Side-chain swaps in an antibody Fv directed at an adenosylmethionine decarboxylase

The starting design was an antibody Fv that sat against a strand and a neighbouring helix of adenosylmethionine decarboxylase from an Acidobacteriota bacterium. Nothing was measured: all structures and effects on binding were computed.

Target sequence: MAVGKHIAPLRQSARSGQTRRHVLIDAWGSPAERLDDAEGIRALLERVVNVLGATLLDLSLRRFSPQGVTAVAMLAESHLAVHTWPELNYFAADLFYCGAGDSEKAMQLLVEELGAVEVRQHDVARGYDQRPAPVEAPAPSGGTQ

Starting design: VH: QVQLVQSGAEVKKPGASVKVSCKASGYTFTKYDISWVRQAPGQGLEWMGVISAYGIPFYAQKLQGRVTMTTDTSTSTAYMELRSLRSDDTAVYYCARQMGMGMDVWGQGTTVTVSS VL: DIQMTQSPSSLSASVGDRVTITCRASEDIGSWFSWYQQKPGKAPKLLIYAAKSDTTGVPSRFSGSGSGTDFTLTISSLQPEDFATYYCQQGIIGRTFGQGTKLEIK

Folding the sequences together gives this model.
Amino acid sequence: MAVGKHIAPLRQSARSGQTRRHVLIDAWGSPAERLDDAEGIRALLERVVNVLGATLLDLSLRRFSPQGVTAVAMLAESHLAVHTWPELNYFAADLFYCGAGDSEKAMQLLVEELGAVEVRQHDVARGYDQRPAPVEAPAPSGGTQ
Amino acid sequence: QVQLVQSGAEVKKPGASVKVSCKASGYTFTKYDISWVRQAPGQGLEWMGVISAYGIPFYAQKLQGRVTMTTDTSTSTAYMELRSLRSDDTAVYYCARQMGMGMDVWGQGTTVTVSS
Amino acid sequence: DIQMTQSPSSLSASVGDRVTITCRASEDIGSWFSWYQQKPGKAPKLLIYAAKSDTTGVPSRFSGSGSGTDFTLTISSLQPEDFATYYCQQGIIGRTFGQGTKLEIK
Repeated sequence: MAVGKHIAPLRQSARSGQTRRHVLIDAWGSPAERLDDAEGIRALLERVVNVLGATLLDLSLRRFSPQGVTAVAMLAESHLAVHTWPELNYFAADLFYCGAGDSEKAMQLLVEELGAVEVRQHDVARGYDQRPAPVEAPAPSGGTQ
Repeated sequence: QVQLVQSGAEVKKPGASVKVSCKASGYTFTKYDISWVRQAPGQGLEWMGVISAYGIPFYAQKLQGRVTMTTDTSTSTAYMELRSLRSDDTAVYYCARQMGMGMDVWGQGTTVTVSS
Repeated sequence: DIQMTQSPSSLSASVGDRVTITCRASEDIGSWFSWYQQKPGKAPKLLIYAAKSDTTGVPSRFSGSGSGTDFTLTISSLQPEDFATYYCQQGIIGRTFGQGTKLEIK
């Protein structure tokens, strides 16, 4: 099987050692009507992307029966996704973002406009430079005579 | 002007209940959540819970089962009821309006004294 | 529960000094974090929200920094009215307060 010999050009923004941020949130206490408002969520995500200063490539949105919305914004700088459960007053969101914009301000806008009362956030550092160092082998047991 | 005005001081015996009111003015009541925070004499601040503008409460785990938070949108008033009072519930009780996840406007405080 | 640990618990300083108060969260809270000032007999006053955002009517000498688990409140040049107790607060789950830092005149 022949393997292609062409090497894709290195992206100018992809540098060795650059850390990318992946923000994960769970949010509770949102009004059910906001979480089921698909067109409101679309408009909100467009505003969040604008606050972030990201480039929106595509925004896919699906309504579920009897309720709930999933929306994914494809960004030149990775993605923003939201999943809502109006019956639980709950939504989950994640932002994988490598640009220079203020991801905290963007996610705060999302949480506040969907009316959440409590939020849990996890930040994960992502990137080529996140490769773990090799684990040192345990020291051998001392065999003393 | 944005303002939260709380009900007056209360003296209670152990085992009783207390219900503190918090009347809001100067803003659209249904757009902001209300937190309740207490402070025992000489001690720090203790968050008790929050009630959403739509009446969905979240309580501090320590107080779960003893506290009830409600709102009356027709009077722009939030309420906090603490049951089965003990002497260590003696404190100043504050309501506060949420701005994001911070508390930007506070009531004047309501002193609750629990003594036998 | 998310625990918030302030340092120091008390601090003596003079008018004009630069003061730094720190707060550490027991887990990553992003920027869901606030600083408050409380004077005796008064309700707390919000100084900084979202870790570093100024609140209207708060003097510019107050600034906040940090994200994740480590947060700092800085007062660049103390004034007589700044002697108070300062509290940090996480705003994600349970809205836990730190134990407070009492700032006293030297």

Residues are numbered sequentially along each chain, and those without a heavy-chain or light-chain label belong to the target. The strand from Val117 to Gln121 was met by heavy-chain Val50, Phe58 and Met101 and by light-chain Ile92, Ile93 and Arg95. Light-chain Trp32 spanned strand and helix.

Round 1 tested light-chain W32F. The tryptophan lay against Gln108, Val111, Val119 and Gln121, and hydrogen-bonded to Gln121. For this variant, predicted binding deteriorated sharply, and the swap was dropped. No reliable placement emerged, but in this setting the interface may have depended on the indole's breadth or its NH donor.

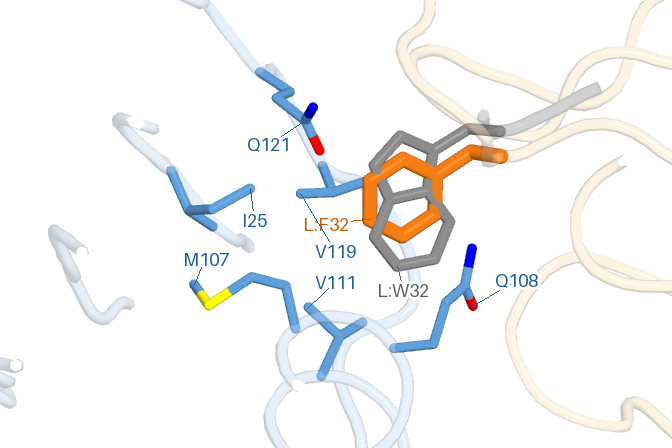
Light-chain W32F near Gln108, Val111, Val119 and Gln121, with the old side chain gray, the new one orange and target residues blue. Each close-up shows one of several predicted models, with close polar atoms joined by dashes; the text follows the consensus of the predictions, so the two can differ.

Round 2 replaced the same bridging tryptophan through light-chain W32T. The swap greatly weakened modelled binding and was discarded. The complex was too uncertain to interpret, although a short threonine would be unlikely to reach both helix and strand.

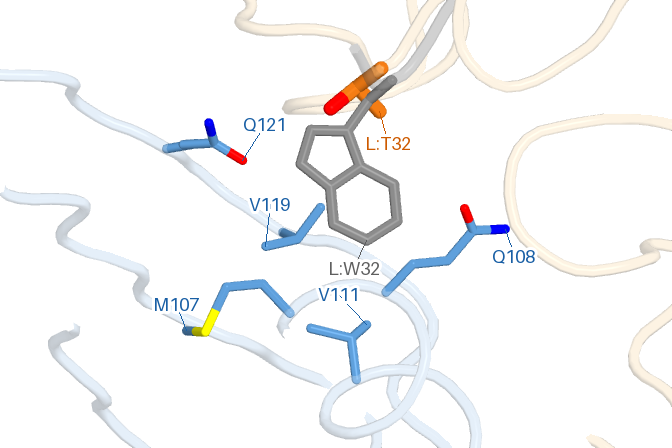
Light-chain W32T laid onto the earlier design's pose, near Gln108, Val111, Val119 and Gln121.

Round 3 combined heavy-chain M101Y + light-chain Y49N + light-chain G91F. The methionine rested on Ala116, Val117 and Val119, while the tyrosine grazed Gln108 and the glycine Val119. Relative to the working design, still the starting Fv, the variant was predicted to bind far worse and was rejected. Without a dependable structure, no single swap could be blamed.

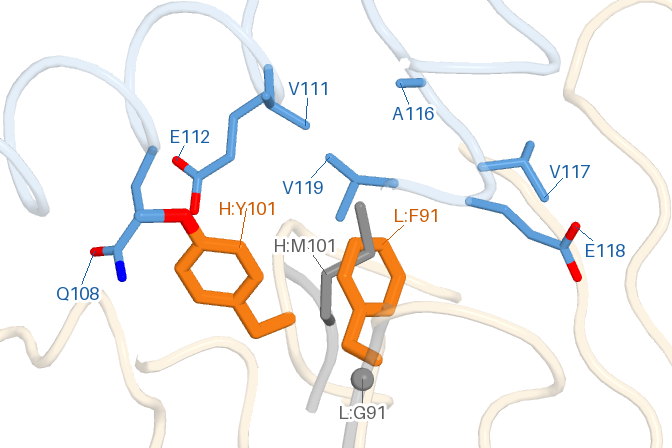
Heavy-chain M101Y + light-chain G91F near Val111, Ala116, Val117 and Val119.

Round 4 changed only that methionine on Ala116, Val117 and Val119, through heavy-chain M101F. For this variant, computed binding improved, and it became the working design. The ring contacted Val111, Val117, Glu118 and Val119, although light-chain Ile92 lost its backbone hydrogen bond with Val119. A rigid, nonpolar ring plausibly covered this valine-rich patch better than flexible methionine.

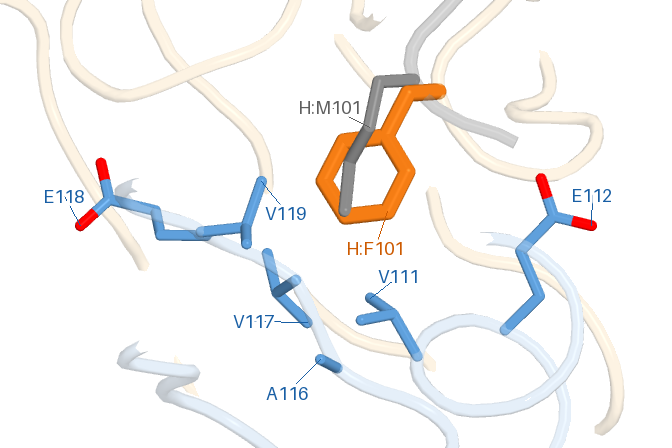
Heavy-chain M101F near Val111, Val117, Glu118 and Val119.

Round 5 introduced light-chain G30N + S31K + W32I. The glycine brushed Gln121, the serine lay against Glu104, and the tryptophan still spanned helix and strand. The swaps severely weakened predicted binding and were dropped. No trustworthy contacts were obtained; losing the aromatic ring was a plausible cause, as in round 2, but was not isolated.

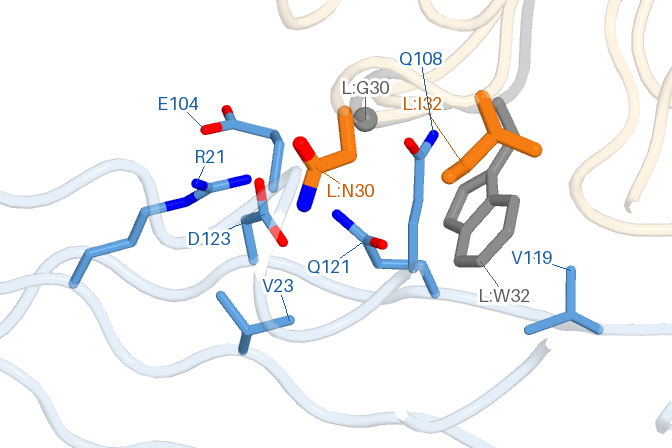
Light-chain W32I + G30N laid onto the earlier design's pose, near Gln108, Val119, Gln121 and Asp123.

Round 6 repeated light-chain W32F, now alongside heavy-chain Phe101, with the tryptophan still touching Gln108, Val111, Val119 and Gln121. Relative to the working design, the variant was expected to bind about equally, and tryptophan stayed. The smaller ring held only Gln108 and Val111, and heavy-chain Phe101 lost Glu118. However, light-chain Ser67 hydrogen-bonded to Glu104, light-chain Ile92 regained its backbone bond, and light-chain Ile93 reached Val119. The contrast with round 1 suggested that heavy-chain Phe101 made the smaller ring tolerable.

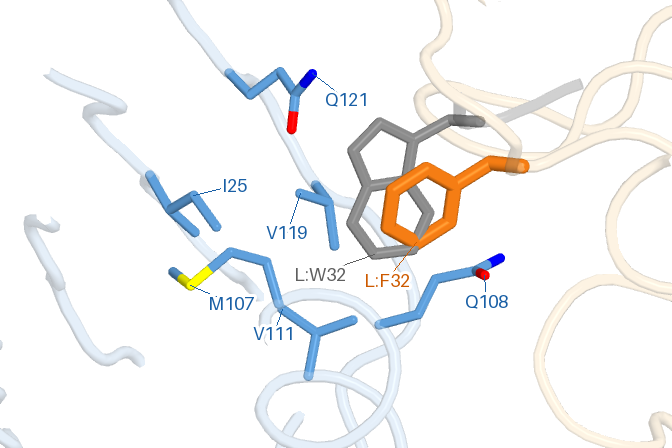
Light-chain W32F near Met107, Gln108, Val111, Val119 and Gln121.

Round 7 tested light-chain G30Y + S31Q + G91D. The first glycine skimmed Gln121, the serine met Glu104, and the second glycine had no consistent partner. For this variant, modelled binding persisted essentially unchanged, and the swaps were not adopted. The tyrosine lay along Gln121 to Asp123, bonding to the Asp123 backbone; the glutamine bonded to the Glu104 backbone; and the aspartate grazed Val119. Losses elsewhere may have offset these gains, including the hydrogen bond from heavy-chain Tyr54 to Arg34 and the salt bridge from light-chain Glu27 to Arg120.

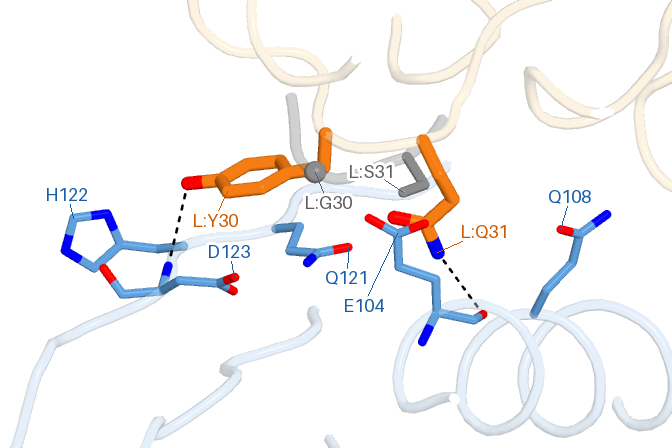
Light-chain G30Y + S31Q near Glu104, Gln121, His122 and Asp123.

Round 8 made heavy-chain G100K, at a glycine in marginal contact with Glu112. The swap greatly weakened computed binding and was rejected. Despite the prospect of a salt bridge, no convincing complex formed. The loop may have needed glycine's small size or backbone freedom.

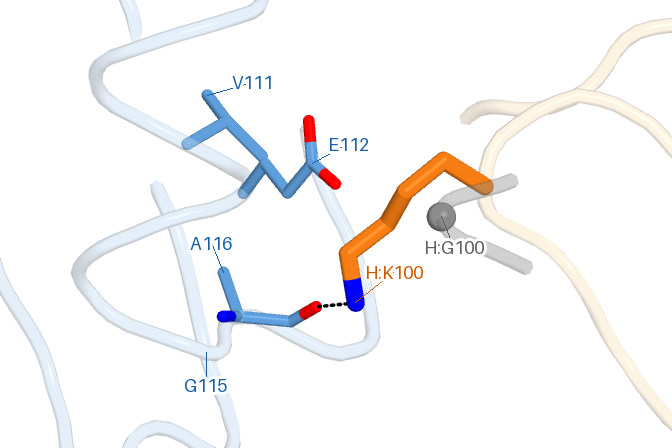
Heavy-chain G100K near Val111, Glu112, Gly115 and Ala116.

Round 9 tested light-chain I92A, where the isoleucine leaned on Val119. Relative to the working design, the variant was predicted to bind better, and it was carried forward. Alanine kept the contact and recovered the backbone hydrogen bond with Val119, while the light-chain Gly94 backbone bonded to Glu118. Less bulk probably let the loop settle against the strand.

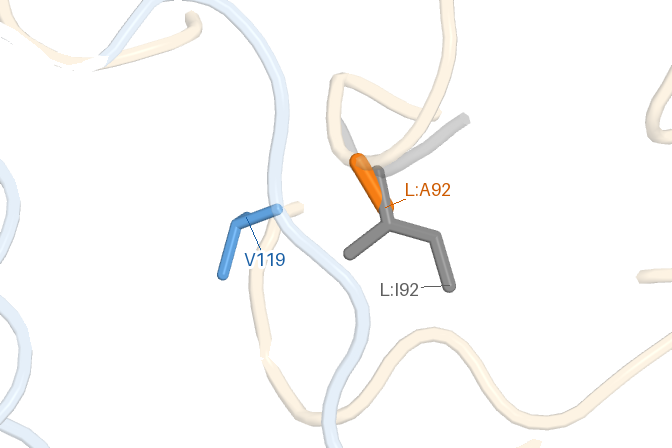
Light-chain I92A beside Val119.

Round 10 combined heavy-chain G100S + light-chain E27Q + light-chain A50S. The old residues lightly touched Glu112, Arg120 and Gln108, respectively. For this variant, predicted binding deteriorated, and the working design stood. The serines hydrogen-bonded to Glu112 and Gln108, but the glutamine found no steady partner and heavy-chain Phe101 lost Val117, Glu118 and Val119. The new polar bonds apparently did not repay the loss of central packing.

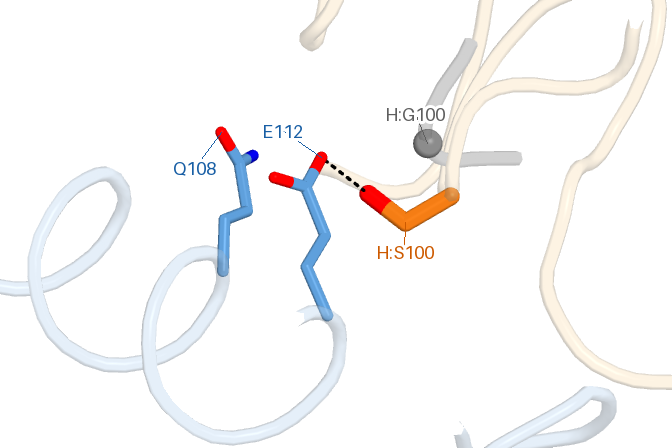
Heavy-chain G100S near Gln108 and Glu112.

Round 11 combined heavy-chain I56L + light-chain S31T + light-chain K52D. The isoleucine brushed Gly29 and Asn89, the serine rested on Glu104, and the lysine had no lasting contact. The swaps improved modelled binding, and all were kept. Leucine settled onto Gly29 and Asn89, threonine touched Arg11 and Glu104, and aspartate formed a salt bridge with Arg11. Heavy-chain residues 31 to 33 also engaged Lys5 and His6. The charge reversal may have helped recruit the target's basic N-terminal segment, though no swap was tested alone.

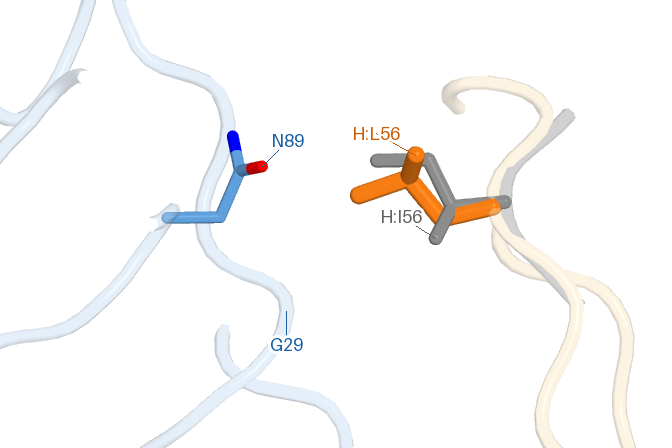
Heavy-chain I56L near Gly29 and Asn89, with the old binder laid onto the new pose.

Round 12 introduced light-chain A50G + S53A + G91S. The alanine lay against Arg11 and bonded to it through its backbone, the serine bonded to the Gln12 backbone, and the glycine grazed Val117. Relative to the working design, the variant was expected to bind worse and was dropped. The new glycine and serine made no stable contacts, the new alanine only skimmed Arg11, and light-chain Tyr49 lost its packing against Pro9. A looser hold on the N-terminal segment was the likely cost.

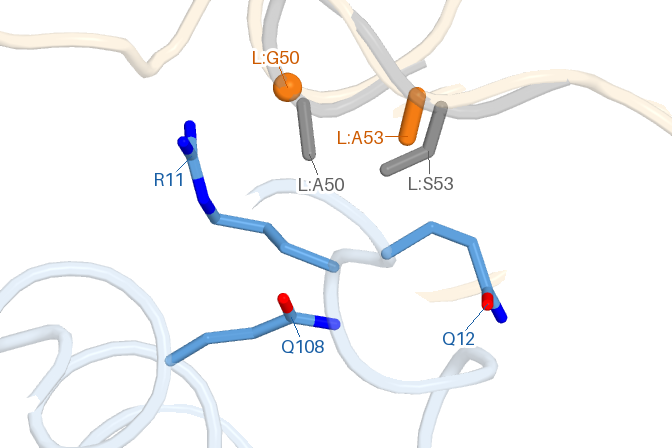
Light-chain S53A + A50G near Arg11, Gln12 and Gln108.

Round 13 made heavy-chain F58W, where phenylalanine covered Trp28, Gly29, Val117 and Glu118. For this variant, computed binding deteriorated, and phenylalanine stayed. Tryptophan kept those contacts and hydrogen-bonded to Glu118, but heavy-chain Leu56 lost Gly29 and Asn89. The larger ring may have displaced its neighbour.

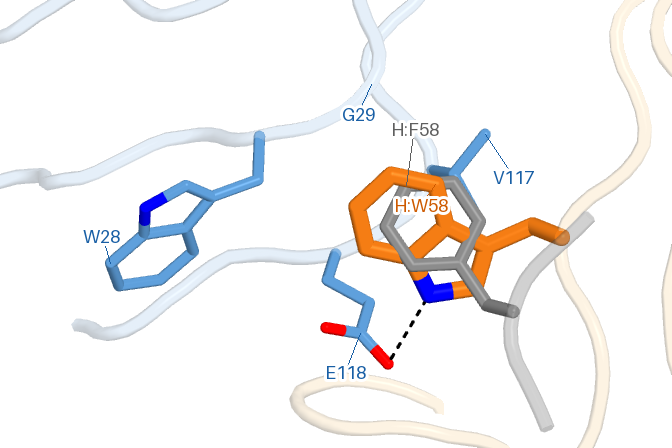
Heavy-chain F58W near Trp28, Gly29, Val117 and Glu118.

Round 14 tested light-chain I93R, at an isoleucine nestled against Trp28, Glu118 and Val119. The swap drastically weakened predicted binding and was discarded. No reliable arrangement was found, but a long, charged side chain probably suited this packed site poorly, even with Glu118 nearby.

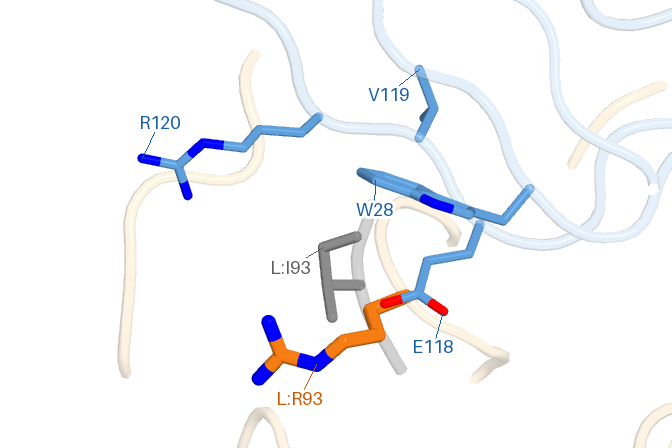
Light-chain I93R near Trp28, Glu118, Val119 and Arg120.

The best design overall carried heavy-chain I56L + M101F and light-chain S31T + K52D + I92A. It was predicted to bind far better than the start, with a confidently modelled interface.

Final design: VH: QVQLVQSGAEVKKPGASVKVSCKASGYTFTKYDISWVRQAPGQGLEWMGVISAYGLPFYAQKLQGRVTMTTDTSTSTAYMELRSLRSDDTAVYYCARQMGFGMDVWGQGTTVTVSS VL: DIQMTQSPSSLSASVGDRVTITCRASEDIGTWFSWYQQKPGKAPKLLIYAADSDTTGVPSRFSGSGSGTDFTLTISSLQPEDFATYYCQQGAIGRTFGQGTKLEIK

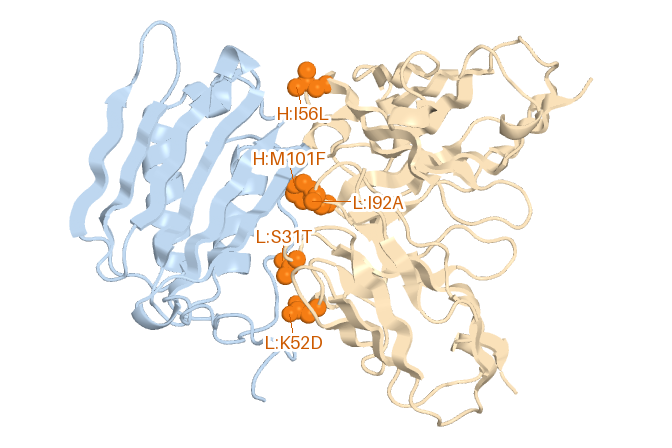
The whole final complex, with the target pale blue, the binder pale orange and side chains differing from the start as orange spheres.

The predictions favored an aromatic core over Val111 and the Val117 to Val119 strand: phenylalanine at heavy-chain 101 and tryptophan at light-chain 32, where phenylalanine sufficed only alongside heavy-chain Phe101. Along the strand, they favored small alanine at light-chain 92, nonpolar isoleucine at light-chain 93 and phenylalanine at heavy-chain 58. At the margins, they favored heavy-chain Leu56 together with light-chain Thr31 and an acidic light-chain 52 facing Arg11, with light-chain Ala50 and Ser53 retained. They disfavored nonaromatic residues at light-chain 32, long basic side chains at heavy-chain 100 or light-chain 93, and extra hydrogen bonds gained at the expense of existing packing.